# Nanobody mutations against a *Panagrellus redivivus* USP8_dimer domain-containing protein

The target was a USP8_dimer domain-containing protein from *Panagrellus redivivus*.

Target sequence: MPLIKVCQSLDSLYNIAMAYLTEKDIEKAFGYFLRFVDAVVEQLPKHPNYSSITPEYNDKLCRRTIHAISTAEKLKTEIFKSYCS

Starting nanobody, numbered sequentially along the chain: QVQLVESGGGLVQAGGSLRLSCAASGRTRSINVMGWFRQAPGKERESVAAIILNSPGLHYADSVKGRFTISRDNSKNTVYLQMNSLKPEDTAVYYCAAFEVERSSGLDLEIYWGQGTQVTVSS

All structures and outcomes were computed, and none was tested by experiment.

## 1. S55V/R103N

Binder Ser55, in CDR2, lay against target Tyr50, while Arg103, in CDR3, formed salt bridges with target Asp38 and Glu42. S55V/R103N probably left binding about as tight, and the starting design remained the parent. Val55 shifted to target Pro45, and Asn103 made no stable contact. The salt bridges may have been dispensable, or the valine may have offset their loss.

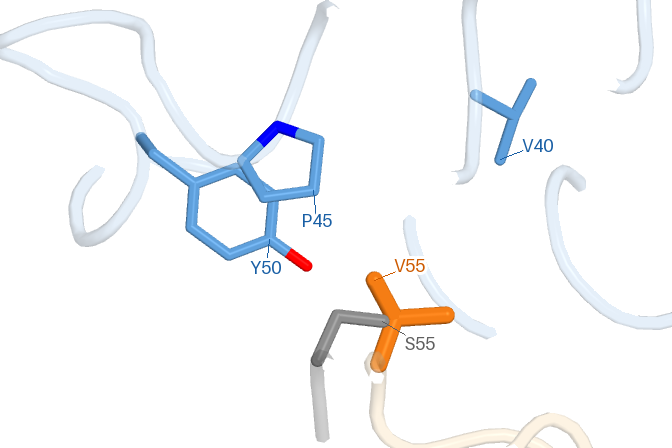
S55V near target Val40, Pro45 and Tyr50, with the old side chain gray, the new one orange and target residues blue. The close-ups each come from a single predicted structure, whose polar contacts are dashed; the text goes by what most predictions agree on, which may be fewer bonds.

## 2. A50M/L109A

Ala50 (CDR2) touched target Ile66. Leu109 (CDR3) rested against target Leu34, Ala72 and Glu73, with a backbone hydrogen bond to Lys76. The modelled A50M/L109A variant appeared a much weaker binder. Met50 found no new partner. Ala109 kept the backbone bond and met target Phe30 and Leu34, but lost Ala72 and Glu73. An underfilled site at 109 or crowding at 50 could have been responsible.

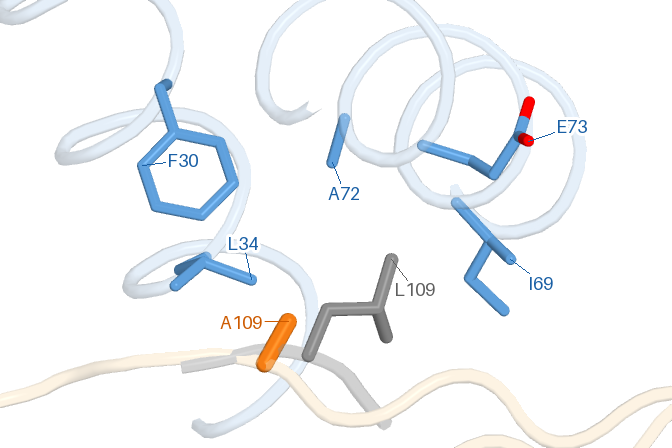
L109A near target Phe30, Leu34, Ala72 and Glu73.

## 3. V101L

Val101 (CDR3) contacted target Val37 and Asp38. In the prediction, V101L looked neutral, and it was not retained. Leucine reached the same residues, suggesting room for a larger aliphatic group but little benefit from it alone.

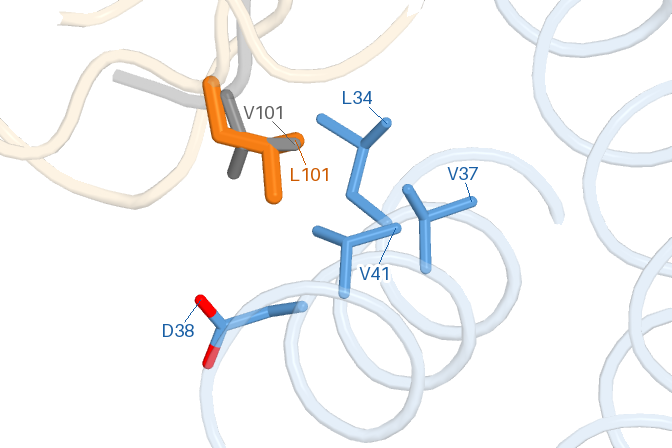
V101L near target Val37 and Asp38.

## 4. G57S/L107V

Gly57 (CDR2) grazed target Asn58 and Cys62, and Leu107 (CDR3) spanned target Leu34, Arg35 and Asp38. Given G57S/L107V, the model expected diminished binding. Ser57 hydrogen-bonded to Asn58 and touched Cys62, but Val107 reached only Leu34. The lost reach plausibly outweighed the new bond.

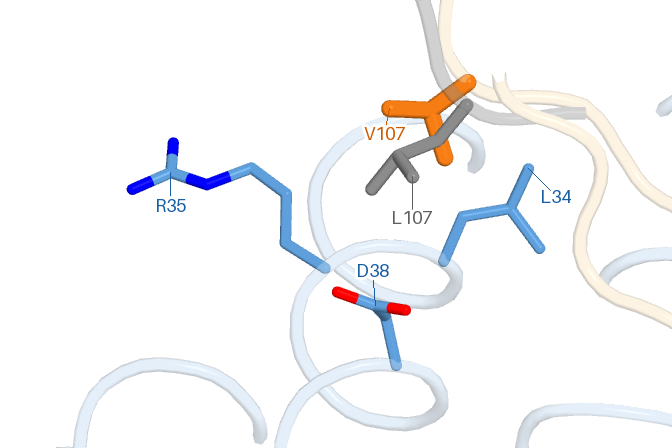
L107V near target Leu34, Arg35 and Asp38.

## 5. N54R/H59R/L109I

In CDR2, Asn54 brushed target Val41 and Pro45, and His59 lay against target Cys62, Arg63 and Ile66. Leu109 extended to target Ala72 and Glu73. With N54R/H59R/L109I, the predicted hold on the target loosened. Arg54 gained a salt bridge with target Glu42, but Arg59 placed positive charge beside Arg63, and Ile109 traded Ala72 and Glu73 for Phe30 and Ile69. Either change might have cancelled the gain.

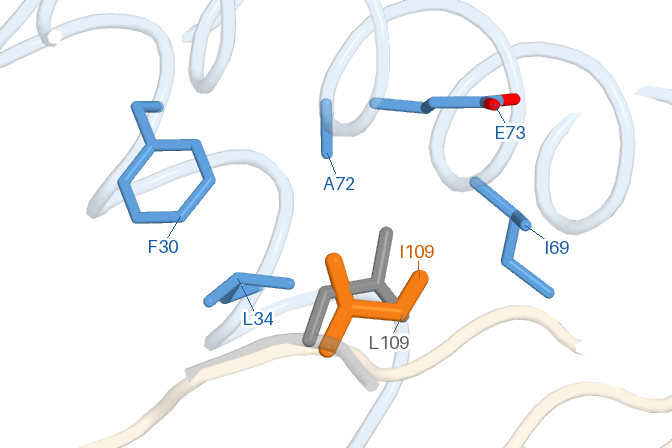
L109I near target Phe30, Leu34, Ile69, Ala72 and Glu73.

## 6. L58I/F99W

Leu58 (CDR2) made marginal contact with target Asp59 and Cys62, and Phe99 (CDR3) sat against target Ile69. The calculation placed L58I/F99W below the parent. Both new residues kept the same partners, so the contacts did not explain the decline.

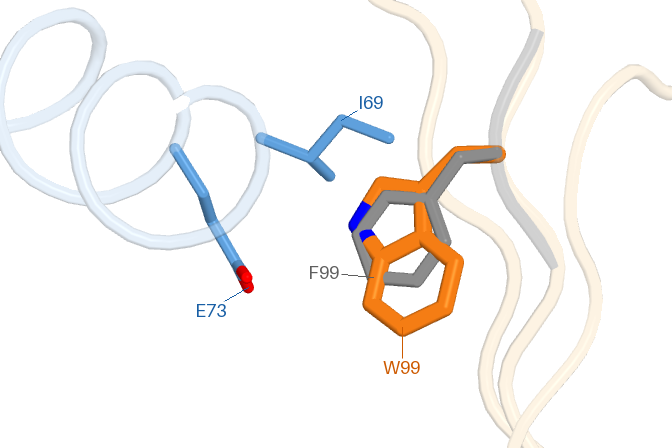
F99W near target Ile69 and Glu73.

## 7. S55R/F99Y/D108M

Ser55 and Phe99 touched target Tyr50 and Ile69, respectively, and Asp108 (CDR3) formed a salt bridge with target Lys76. S55R/F99Y/D108M probably weakened binding. Arg55 contacted target Val40 and Pro45 and hydrogen-bonded to Tyr50 and Asn58, while Tyr99 stayed on Ile69. Met108 only skimmed target Leu34, making the lost charge pair one possible cause.

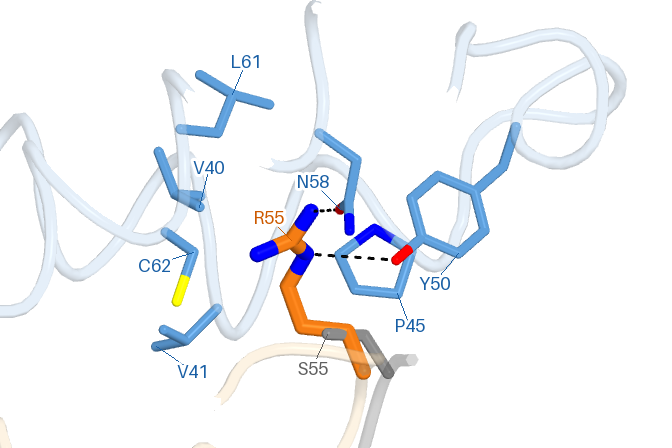
S55R near target Val40, Pro45, Tyr50 and Asn58.

## 8. L58V

Leu58 lay at the fringe of the interface, by target Asp59 and Cys62. The modelled L58V variant seemed no different as a binder and was set aside. Valine only grazed Cys62, consistent with a position that contributed little directly.

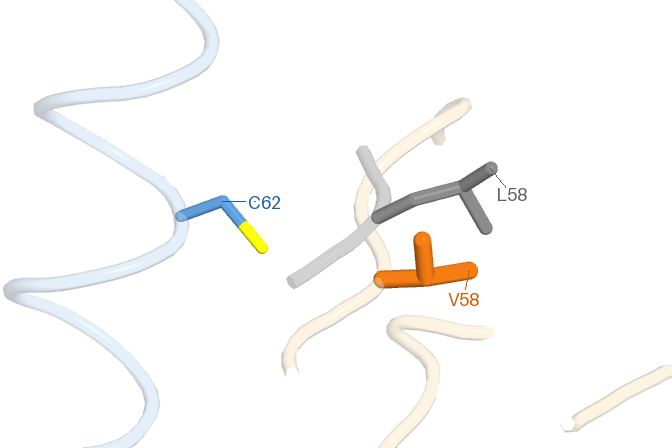
L58V near target Cys62.

## 9. H59F/F99L

His59 covered target Cys62, Arg63 and Ile66, and Phe99 met target Ile69. H59F/F99L looked level with the parent in the prediction and was not kept. Phe59 retained Arg63 and Ile66, and Leu99 retained Ile69, although some contacts elsewhere lapsed. Preserving this nonpolar contact may have been enough.

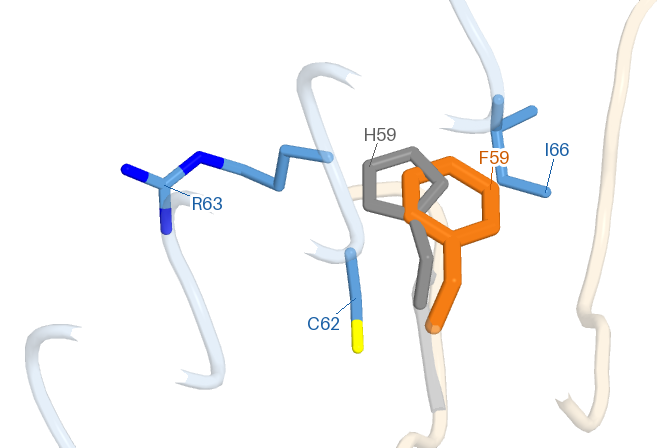
H59F near target Cys62, Arg63 and Ile66.

## 10. G57S/L109M

Gly57 had little contact with target Asn58 and Cys62, whereas Leu109 engaged target Leu34, Ala72, Glu73 and Lys76. Given G57S/L109M, the model expected improved binding, and this design became the parent. Ser57 hydrogen-bonded to Asn58. Met109 kept leucine's partners and added target Phe30, and binder Trp113 gained a hydrogen bond to Glu73. Flexible methionine may have spanned the site better than alanine or isoleucine, though its share of the gain was not isolated.

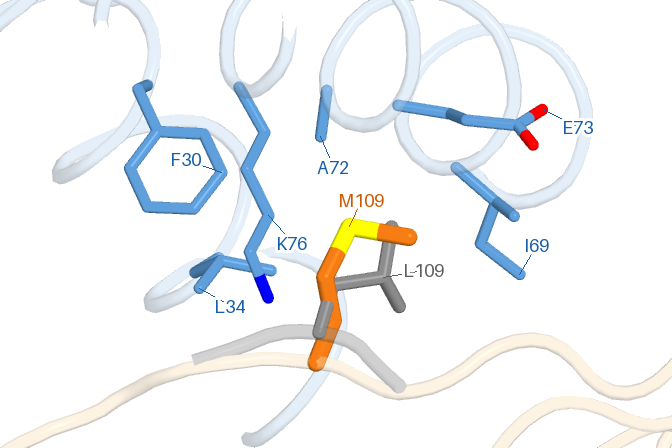
L109M near target Phe30, Leu34, Ala72, Glu73 and Lys76.

## 11. L107N

Leu107 lay across target Leu34, Arg35 and Asp38. With L107N, the predicted grip on the target weakened. Asparagine only brushed target Phe30 and Leu34. Because it resembles leucine in size, the result suggested that nonpolar character mattered here.

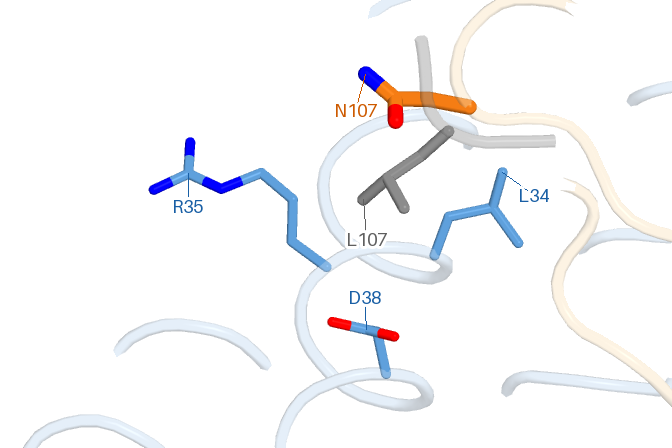
L107N near target Leu34, Arg35 and Asp38.

## 12. I52V/F99I

Ile52 (CDR2) contacted target Val41, Cys62 and Thr65, and Phe99 now touched target Val37 as well as Ile69. The calculation placed I52V/F99I far below the parent. Val52 kept only Val41, and Ile99 only Ile69. Both side chains were smaller and probably left gaps against the target's helices.

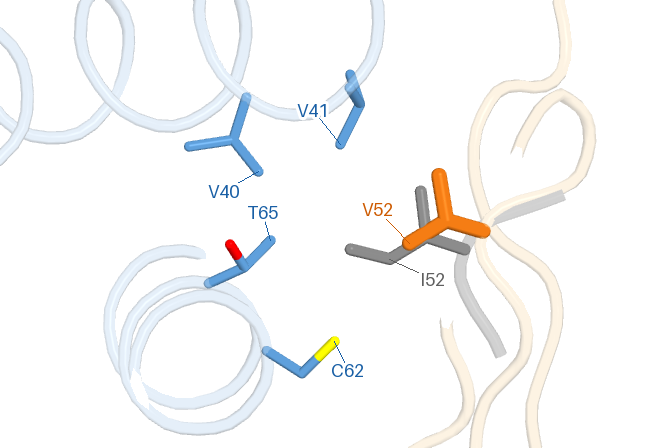
I52V near target Val41, Cys62 and Thr65.

## 13. N54D/L107V/D108S

In this parent, Asn54 hydrogen-bonded to the backbone of target Val41. Leu107 covered target Leu34, Arg35 and Asp38, and Asp108 paired with target Lys76. N54D/L107V/D108S probably made binding much weaker. Asp54 had no stable contact, Val107 again reached only Leu34, and Ser108 lost the salt bridge. Each loss could have contributed.

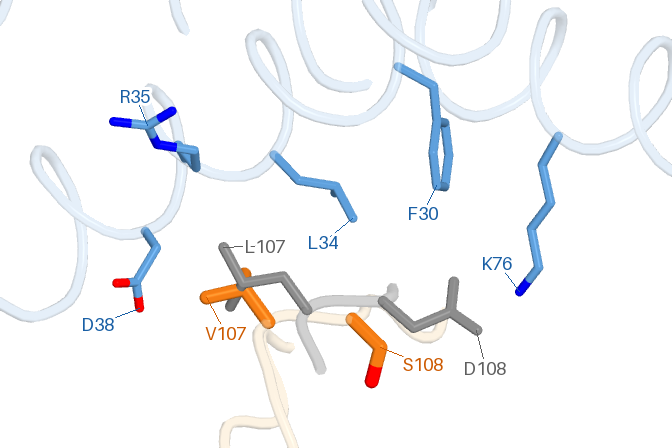
L107V and D108S near target Leu34, Arg35, Asp38 and Lys76.

## 14. N54I

Asn54 made a hydrogen bond to the backbone of target Val41. The modelled N54I variant appeared a stronger binder and became the parent. Isoleucine gave up that bond and settled against target Pro45, while binder Glu110 gained a salt bridge with target Lys76. The nonpolar proline ring apparently suited an aliphatic neighbor better than the polar or charged residues tried here.

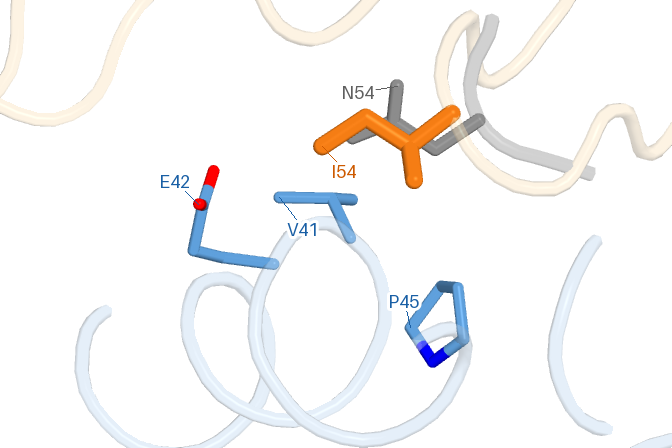
N54I near target Val41, Glu42 and Pro45.

## 15. S55V/L107D

Ser55 now both touched and hydrogen-bonded to target Tyr50, and Leu107 contacted target Leu34 and Arg35. In the prediction, S55V/L107D looked like a large step backward. Val55 touched target Pro45 and Tyr50 without the hydrogen bond, and Asp107 largely disengaged. S55V had been tolerated in trial 1, so a charge beside nonpolar Leu34 was the likelier cause.

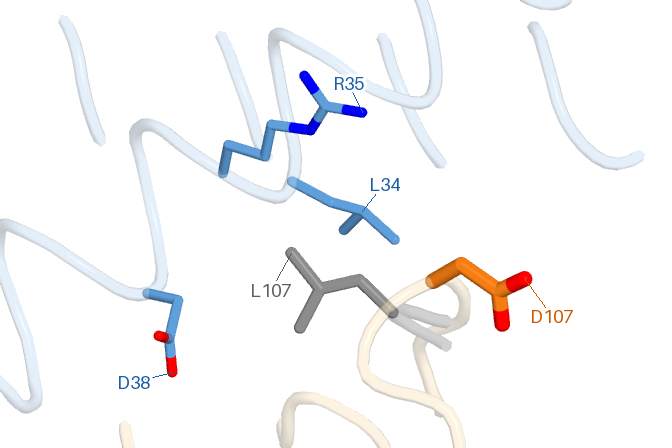
L107D near target Leu34, Arg35 and Asp38.

## 16. N32T/S57D

Asn32 (CDR1) lay against target Val41 and hydrogen-bonded to Glu42, while Ser57 hydrogen-bonded to target Tyr50 and Asn58. Given N32T/S57D, the model expected sharply diminished binding. Thr32 stayed in contact but lost its hydrogen bond. Asp57 kept its bonds and touched target Cys62, though partly burying a carboxylate may have been costly. The two effects could not be separated.

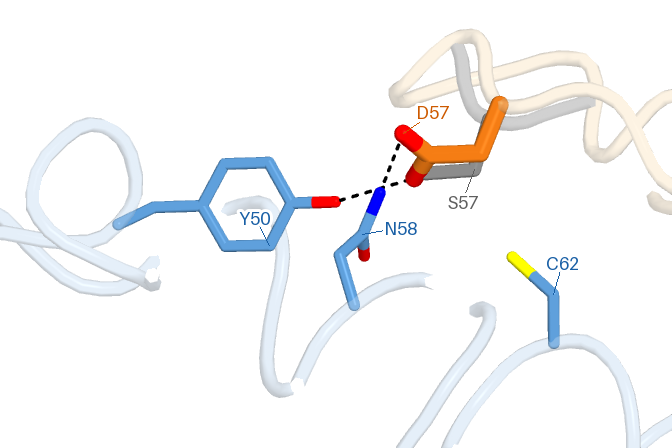
S57D near target Tyr50, Asn58 and Cys62.

## 17. N32Y

Asn32 touched target Val41 and donated a hydrogen bond to Glu42. With N32Y, the predicted hold loosened greatly. Tyrosine preserved both interactions, so its own contacts did not account for the drop. Binder Val33 lost target Val41 and binder Val101 lost target Asp38, hinting that the ring disturbed its neighbors.

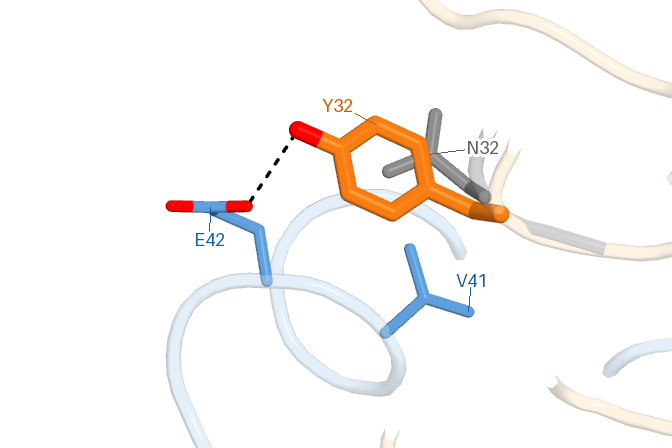
N32Y near target Val41 and Glu42.

## 18. V101L/R103Y/I111M

In CDR3, Val101 touched target Asp38, Arg103 formed a salt bridge with it, and Ile111 lay against target Glu73. The calculation placed V101L/R103Y/I111M above the parent, which it replaced. Leu101 reached target Val37 as well as Asp38, Tyr103 touched and hydrogen-bonded to Asp38, and Met111 added target Ile69. Broader packing plausibly more than replaced the salt bridge. V101L had been neutral on the starting design, but no single mutation could be credited.

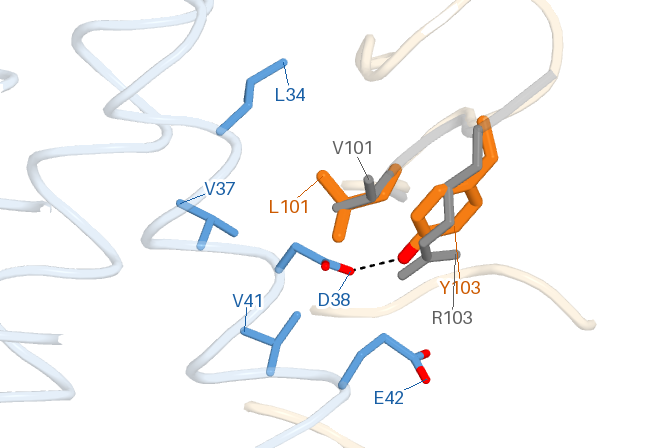
V101L and R103Y near target Val37, Asp38 and Glu42.

## 19. I52Y/L101Y/M109I

Ile52 contacted target Val41 and Thr65, Leu101 met target Val37 and Asp38, and Met109 spanned target Phe30, Leu34, Ala72 and Glu73. I52Y/L101Y/M109I probably left binding far weaker. Tyr101 added Val41 and a hydrogen bond to Asp38, but Tyr52 exchanged Val41 for target Cys62, and Ile109 again lost Glu73. Binder Asn32, Ile54 and Ser55 also lost interactions, suggesting that the bulky rings displaced nearby loops.

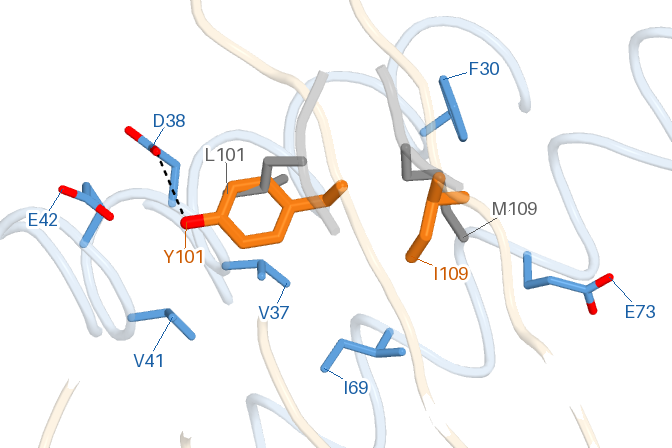
M109I and L101Y near target Phe30, Val37, Asp38, Val41 and Ile69.

## Final design and what the target favors

The best design came from trial 18 and carried N54I/G57S/V101L/R103Y/L109M/I111M. It was predicted to bind far better than the starting nanobody, with a confidently modelled interface.

Final sequence: QVQLVESGGGLVQAGGSLRLSCAASGRTRSINVMGWFRQAPGKERESVAAIILISPSLHYADSVKGRFTISRDNSKNTVYLQMNSLKPEDTAVYYCAAFELEYSSGLDMEMYWGQGTQVTVSS

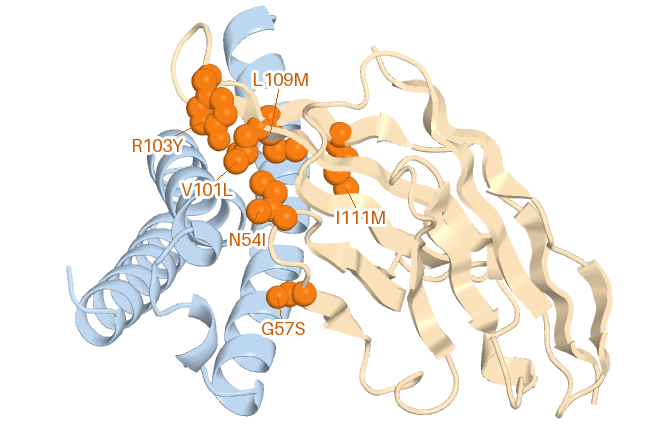
The final complex, with the target pale blue, the binder pale orange and side chains differing from the start as orange spheres.

The predictions favored close nonpolar packing along the target's helices. In CDR3, this meant methionine at 109 reaching from target Phe30 to Glu73, leucine at 107 against Leu34 and Arg35, and phenylalanine or possibly leucine at 99 against Ile69. Leu101, Tyr103 and Met111 were favored as a group. In CDR2, the preference was isoleucine at 52 by target Val41 and Thr65, and at 54 by Pro45.

The favored polar contacts joined binder Asn32 to target Glu42, Ser57 to target Tyr50 and Asn58, and Asp108 to target Lys76. An arginine at 103 appeared unnecessary.

The predictions argued most directly against tyrosine at 32 and asparagine at 107. Combined mutations also cautioned against valine or aspartate at 107, alanine or isoleucine at 109, resizing Ile52 and removing the charge at 108. Added salt bridges or hydrogen bonds did not by themselves ensure better predicted binding.